Biochemist: How does a nanobody grip a site where strands bearing aromatic and aliphatic side chains lie beside a loop rich in polar and acidic ones? The target is a calcium-binding protein from Azospirillum, possibly just one domain of it.

Target sequence: MIVTYYSYALTNGNDLAPSGSYPGSITDQFSIYGLGGNDTIVGGYYADYLDGGDGNDNLFGHGGSDTLLGGNGDDTLNGDTEADLLHGGSGYDVIYGGTTSASGNDTLIGGGSYSWDELYGGAGDDTYFHDPLLGGSTYIFDTADSNPGSADRLVFLNATLSDLQATWVNNNDLWIYLKSDINDNGQVDNGVLIENFRTNSNTVGISTIEQLQVGSTVYNFPALLGVV

Starting nanobody, numbered sequentially rather than by an antibody scheme: EVQLQASGGGFVQPGGSLRLSCAASGSTDSLNVIGWFRQAPGKEREFVSAIDLALFPDSYYADSVKGRFTISRDNSKNTVYLQMNSLRAEDTATYYCAPYQFYFGKSSTYYWGQGTQVTVSS

Backbone model:
Amino acid sequence: MIVTYYSYALTNGNDLAPSGSYPGSITDQFSIYGLGGNDTIVGGYYADYLDGGDGNDNLFGHGGSDTLLGGNGDDTLNGDTEADLLHGGSGYDVIYGGTTSASGNDTLIGGGSYSWDELYGGAGDDTYFHDPLLGGSTYIFDTADSNPGSADRLVFLNATLSDLQATWVNNNDLWIYLKSDINDNGQVDNGVLIENFRTNSNTVGISTIEQLQVGSTVYNFPALLGVV
Amino acid sequence: EVQLQASGGGFVQPGGSLRLSCAASGSTDSLNVIGWFRQAPGKEREFVSAIDLALFPDSYYADSVKGRFTISRDNSKNTVYLQMNSLRAEDTATYYCAPYQFYFGKSSTYYWGQGTQVTVSS
């Protein structure tokens, strides 16, 4: 089978690629630049570079270790299999690492300012980034058919451990957030929500994130919270 | 749903002291961050103090009350207190306690409940 590498830009309109005048198939490798408009960009089975650009884009990596950049606007990114780098950019983004047993260790970056992003790592040992300097909230739900011994990690950027607080919401969901956000007008809106981090019995939950990284230090996240 | 009730207000002379209570009832299993806020007539509600009972318990104060007010919690009574010392005329307001809202991407109506009046005058 012959693998062709395609590299091209779309228009500022709403485009679908590959399709029509945008060549390639799922057995090829891509670098595709959406520019403007609401684009749908579908990679192949090899390592692809997909950039949505401006607008509300849909990016599908399929196989290979892909790089997906949403850009500006409200984007949807799906890495699927192998280890992917997924960066939502600005706006309200929804990011899927992948759910198959062949899913690699994905890197998920919401990246949005003053909005919130939804990150679904799926199977594998995934890494989630939250940067409080960009503002807004990051929602994490990591419930794929993963090994109970997986090592998912939250990297809380631009903070020290003493800057952070954590609290339980609805008994099972974890908020981790900046202490400085408490001085706001009665709202906590710059942090990370991890749904179902623990069970009602205070044991690890179906969406437990095993590691918290702050600076160069990696903590056992459940142990830090007293979750058994 | 948690319900917070502020009480303990009254009249006090400048330099005096008063202790406010914030009692919790109802669904209290997620009550981790509780704030005190105050509103004087014709002014917007402002932050006074908060207590965070989460992973690393801590207390927070507006600059205008630092050193004079102390927030604390009695876990056995599920009650938060605001000890107010060295009171000044500018502390005159209705004081409210409320749980902090956690943003879920949904709009909701926030009810402050009944406040307790603190009046500082000679």

Structural biologist: It has to cover the greasy surface while giving buried polar groups new partners. At the start, its CDR3 runs along target G186 to V188 and reaches W175 and Y177, while CDR2 lies by target Q165 to T167. Every structure here, and every verdict on whether an edit helps or harms binding, is computed rather than measured.

Biochemist: The first step edits the binder with S30Y in CDR1, and Y103K and G105P in CDR3. What happens?

Structural biologist: The set is predicted to be neutral, so the starting design remains the reference. Binder position 30 loses its hydrogen bond to the backbone of target N170, while P105 settles against target W116. K103 keeps the tyrosine's backbone pairing with target V188 and its contact with D189. Gains and losses may cancel.

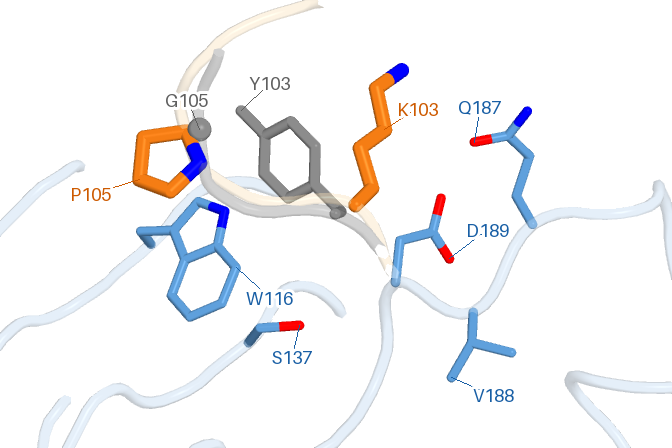
Y103K and G105P near target W116, V188 and D189, with old side chains gray, new ones orange and target residues blue. Only one of the repeated predictions is pictured each time, with dashes for its possible hydrogen bonds; only those that persist from model to model count as bonds in the text.

Biochemist: What about Y100I, F104K and Y110R, all in CDR3?

Structural biologist: They rank better and become the reference. Binder Y110 had no stable partner, but R110 hydrogen-bonds to the backbone of target N185 and G186, whose carbonyls would suit an arginine. I100 still touches target I182, though without the tyrosine's hydrogen bond. K104 keeps target L193 and trades W175 for W116. The whole pose also shifts, so no single edit can take the credit.

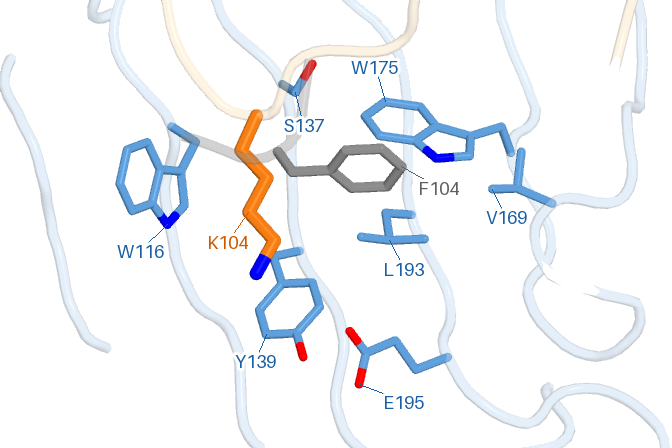
F104K among target W116, Y139, W175, L193 and E195.

Biochemist: How do A54K in CDR2, and P99S and F102S in CDR3, fare?

Structural biologist: They rank far worse, and no reliable complex emerges. Binder A54 and P99 only graze the target, whereas F102 nestles among target T167, V169, W175, Y177 and V188. Serine cannot fill that largely hydrophobic space, which makes it the likeliest culprit, though the edits are not separated.

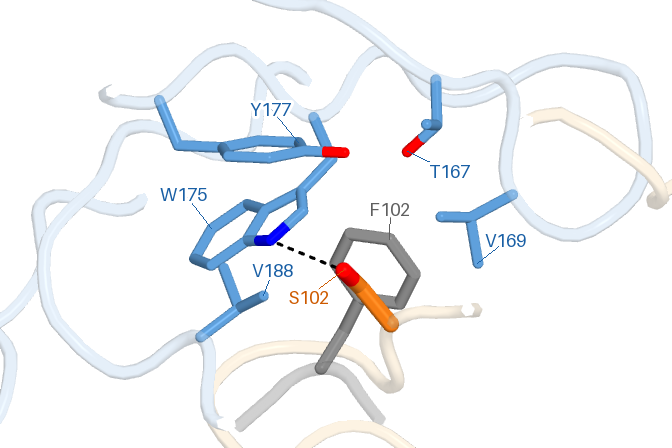
F102S beside target T167, V169, W175, Y177 and V188.

Biochemist: And D52I alone, in CDR2?

Structural biologist: It is predicted to be deleterious. In the reference, the aspartate only brushes target T167 and W168. Isoleucine reaches target Q165 and I182, but binder Y60 loses Q165 and binder S107 loses Q187. The added hydrophobic contact apparently does not pay for the rearrangement.

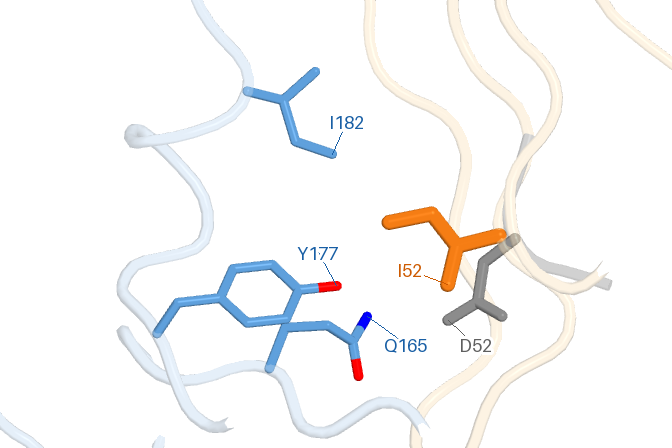
D52I near target Q165, Y177 and I182, with the old binder laid onto the new pose.

Biochemist: What comes of L55G in CDR2 with Q101D and F102P in CDR3?

Structural biologist: That step ranks far worse, with no trustworthy binding mode. Binder L55 has little contact in this reference, but Q101 pairs its backbone with target G186 and V188 and hydrogen-bonds to Q187. Aspartate would bring negative charge toward an acidic loop, and proline removes the ring of F102. Either could account for the result.

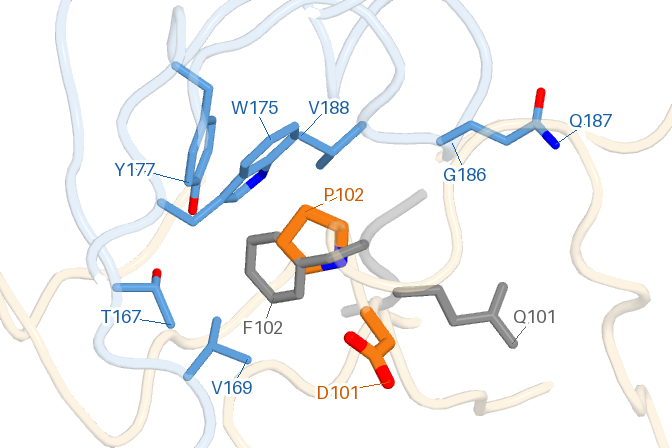
F102P and Q101D near target W175, Y177, G186, Q187 and V188.

Biochemist: Suppose CDR3 takes Y103P, K104P and G105R.

Structural biologist: The combination is predicted to be strongly deleterious, and the binder cannot be placed with confidence. In the reference, Y103 pairs with the backbone of target V188, K104 rests on target W116 and L193, and G105 skims W116 and D189. Adjacent prolines plus the loss of a flexible glycine may distort the loop, but I cannot single out one edit.

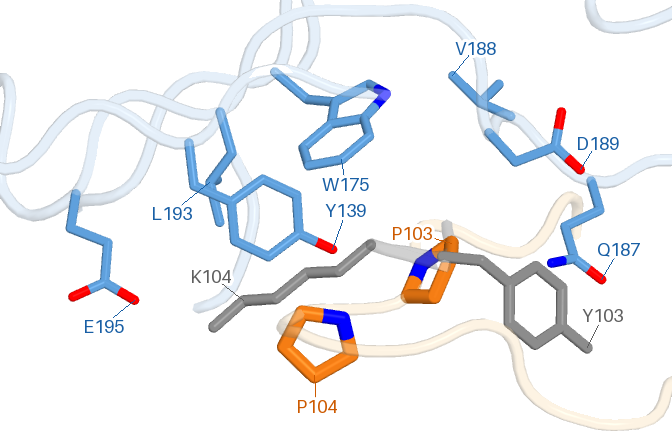
Y103P and K104P near target Y139, V188, D189 and L193.

Biochemist: What does S107N do, further along CDR3?

Structural biologist: It ranks worse, and its docking is uncertain. The serine sits against target Q187 and D189 and hydrogen-bonds to both. Asparagine is also polar but bulkier, so it may not fit the same geometry.

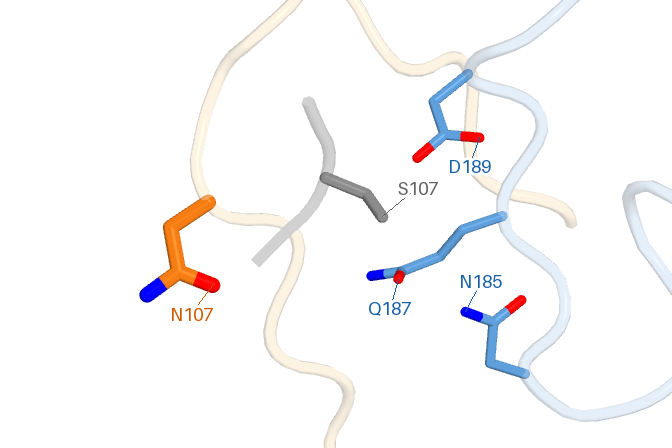
S107N near target N185, Q187 and D189, with the variant laid onto the earlier design's pose.

Biochemist: And V33Y in CDR1?

Structural biologist: It ranks far worse and yields no dependable complex. The valine lies against target T167, and I infer that there is too little room for an aromatic ring.

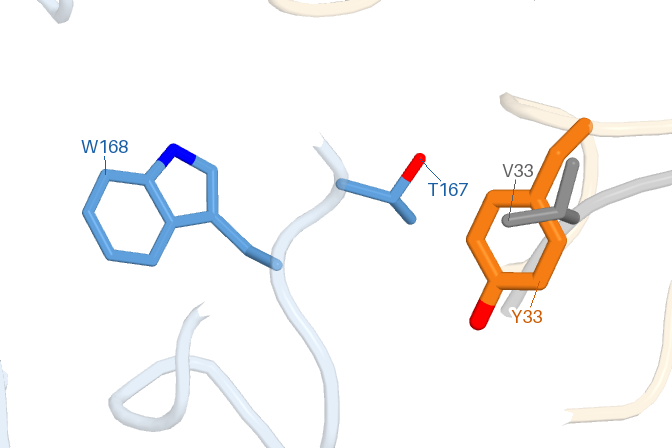
V33Y beside target T167 and W168.

Biochemist: How does A54E turn out in CDR2?

Structural biologist: It is predicted to be beneficial and joins the reference. Local contacts do not explain why, since glutamate, like alanine, only grazes target W168. Elsewhere, binder framework residues F37 and F47 pick up target D184, and binder L55 meets target A166, so the effect may be indirect.

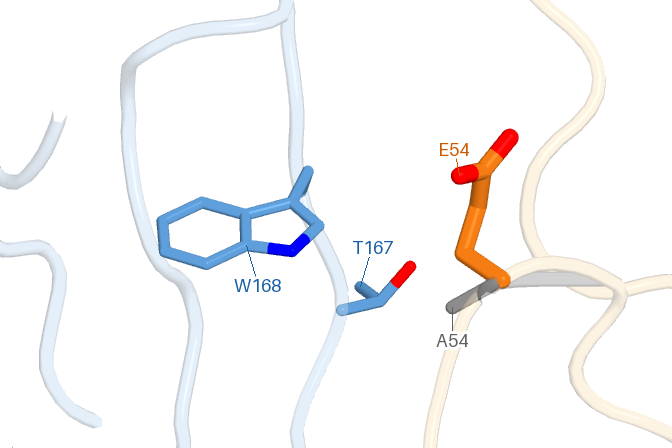
A54E near target T167 and W168, with the old binder laid onto the new pose.

Biochemist: What about Q101N, which shortens a CDR3 side chain by one methylene?

Structural biologist: It ranks worse. Asparagine keeps the backbone pairing with target V188 but loses the pairing with G186 and the hydrogen bond to Q187. Binder S107 also lets go of target D189. Glutamine's reach seems to help hold CDR3 along this stretch.

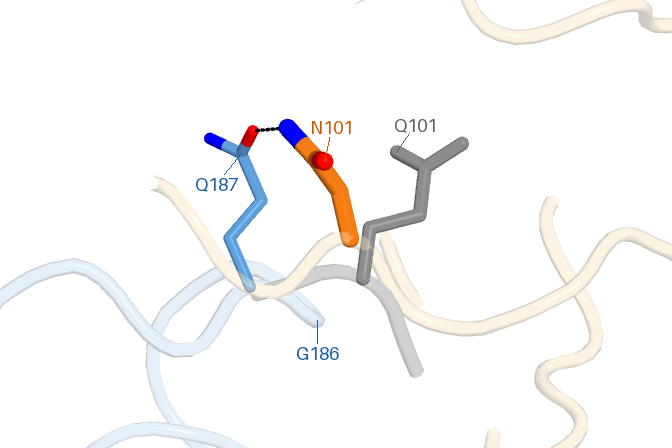
Q101N beside target G186 and Q187.

Biochemist: And reversing a CDR3 charge with K104D?

Structural biologist: That is predicted to be deleterious. Lysine lies across target W116, Y139 and L193, whereas aspartate retains only W116. It lacks the long hydrocarbon stem that suits those neighbors, and its charge is probably unwelcome near target E195.

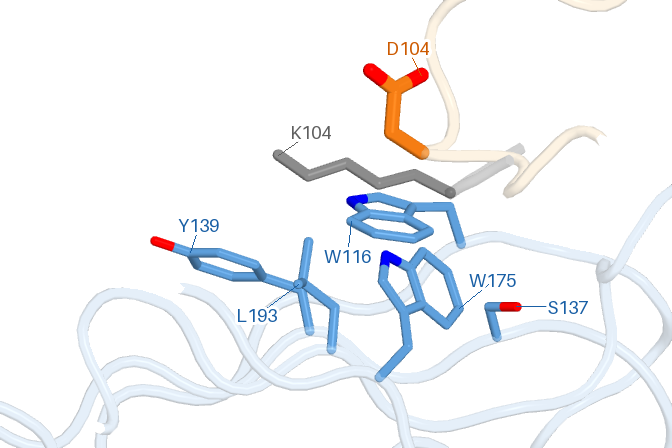
K104D among target W116, Y139, W175 and L193.

Biochemist: What does Y103P do by itself?

Structural biologist: It ranks better and is carried forward. Proline keeps contact with target Q187 but gives up D189, the backbone pairing with V188 and a hydrogen bond to S137. Meanwhile, binder F102 gains target V169, and binder F56 gains Q165 and A166. Stiffening the loop may outweigh the lost bonds. The earlier setback involving Y103P therefore probably reflects its companion edits, although the reference has changed since.

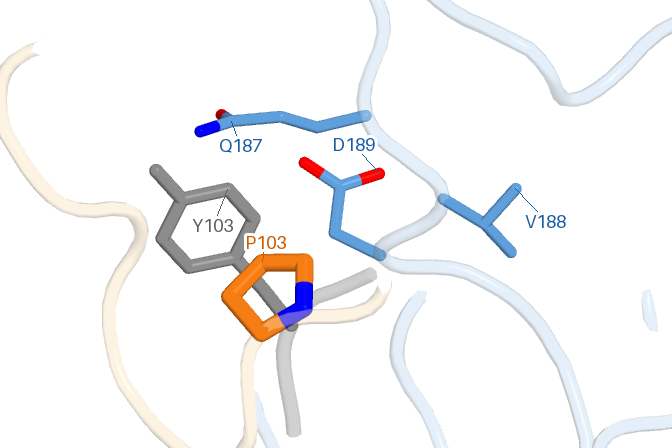
Y103P beside target Q187, V188 and D189.

Biochemist: How about N32F, L55F and G105S, one in each CDR?

Structural biologist: Together they rank far worse, leaving no credible docked structure. In the reference, binder N32 hydrogen-bonds to the backbone of target W168, L55 now fits against target A166, T167, W168 and L225, and the backbone of G105 bonds to target Y139. Every replacement adds bulk, and F32 has no polar side chain to offer. Crowding is plausible, but its source is unresolved.

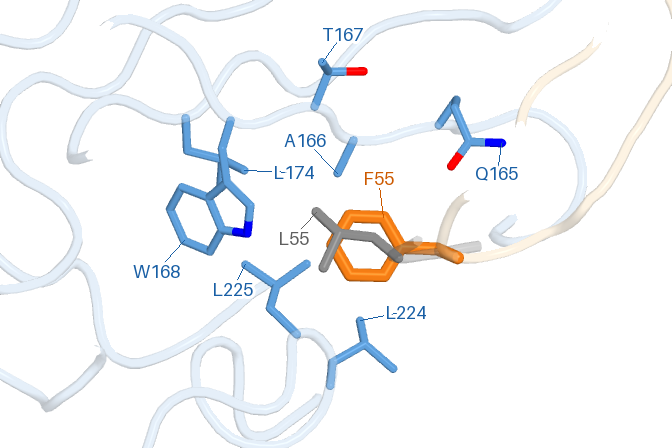
L55F near target A166, T167, W168 and L225.

Biochemist: And L55G on its own?

Structural biologist: It is predicted to be beneficial and enters the reference. Glycine abandons the leucine's contacts and merely brushes target Q165 and A166. Binder D52 gains a hydrogen bond to target T167, and binder F37 moves from target D184 to I182. Perhaps glycine lets CDR2 settle differently, enough to offset binder E44 approaching the like-charged target D184. This also points toward Q101D or F102P as the trouble in the earlier group containing L55G.

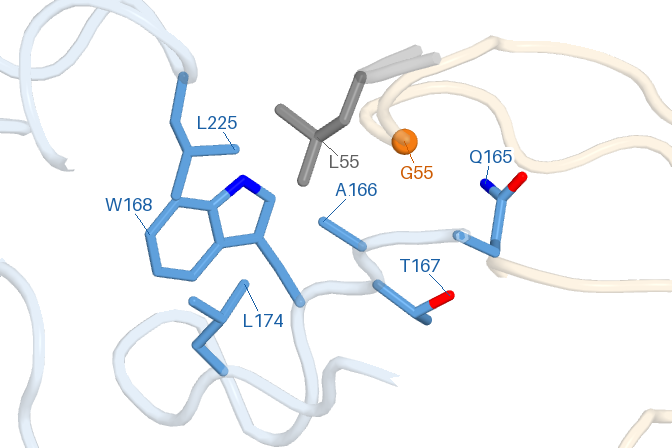
L55G near target Q165, A166, T167 and L225.

Biochemist: What happens with K106Y in CDR3?

Structural biologist: It ranks worse, so the reference stands. Lysine leans on target W116, while tyrosine finds no lasting partner. Binder K104 also loses target L193, and binder Y60 loses its hydrogen bond to target Y177. A flexible cation may suit the tryptophan's face better than a rigid ring does.

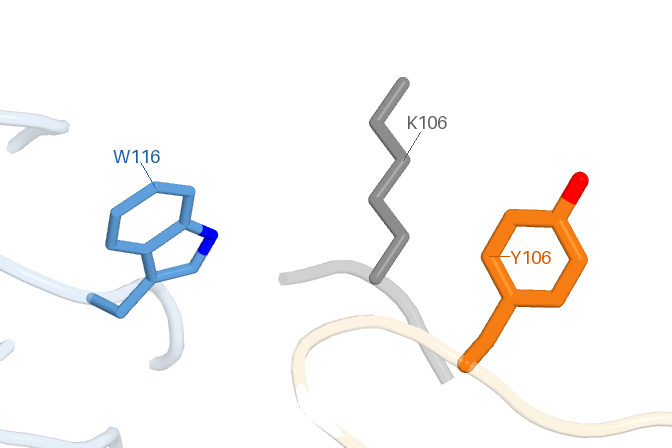
K106Y beside target W116.

Biochemist: Which design comes out on top?

Structural biologist: The one carrying A54E, L55G, Y100I, Y103P, F104K and Y110R. It ranks far better than the start, and its interface is confidently predicted. In that model, binder E54 forms a salt bridge with target R198, and binder K104 forms one with target E195.

Final nanobody: EVQLQASGGGFVQPGGSLRLSCAASGSTDSLNVIGWFRQAPGKEREFVSAIDLEGFPDSYYADSVKGRFTISRDNSKNTVYLQMNSLRAEDTATYYCAPIQFPKGKSSTRYWGQGTQVTVSS

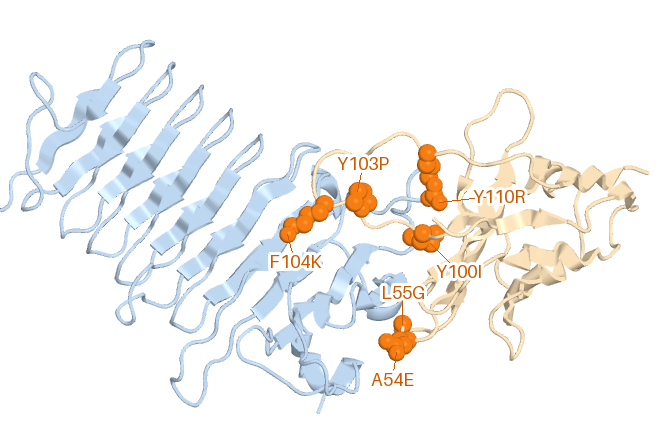
The whole final complex, with the target pale blue, the binder pale orange and side chains that differ from the start as orange spheres.

Biochemist: So what does this target want from a binder?

Structural biologist: The predictions favor an interface built around CDR3. Binder Q101 pairs with the target backbone at G186 and V188, and aromatic F102 fills the patch around target W175 and Y177, although F102 is only ever edited in groups. Proline suits binder position 103, and lysines at 104 and 106 suit the aromatic surface of target Y139 and W116. Binder R110 bonds to the target backbone at N185 and G186, while binder F37, F47, Y60 and I100 gather around target I182. In CDR2, they favor aspartate at 52, glutamate at 54 and glycine at 55, with F56 against target L224 and L225.

They disfavor a large ring at binder position 33, a shorter amide at 101, an acid at 104, tyrosine at 106 and asparagine at 107. Nor do they reward contact for its own sake: isoleucine at 52 touches more of the target and ranks worse, while glycine at 55 touches less and ranks better.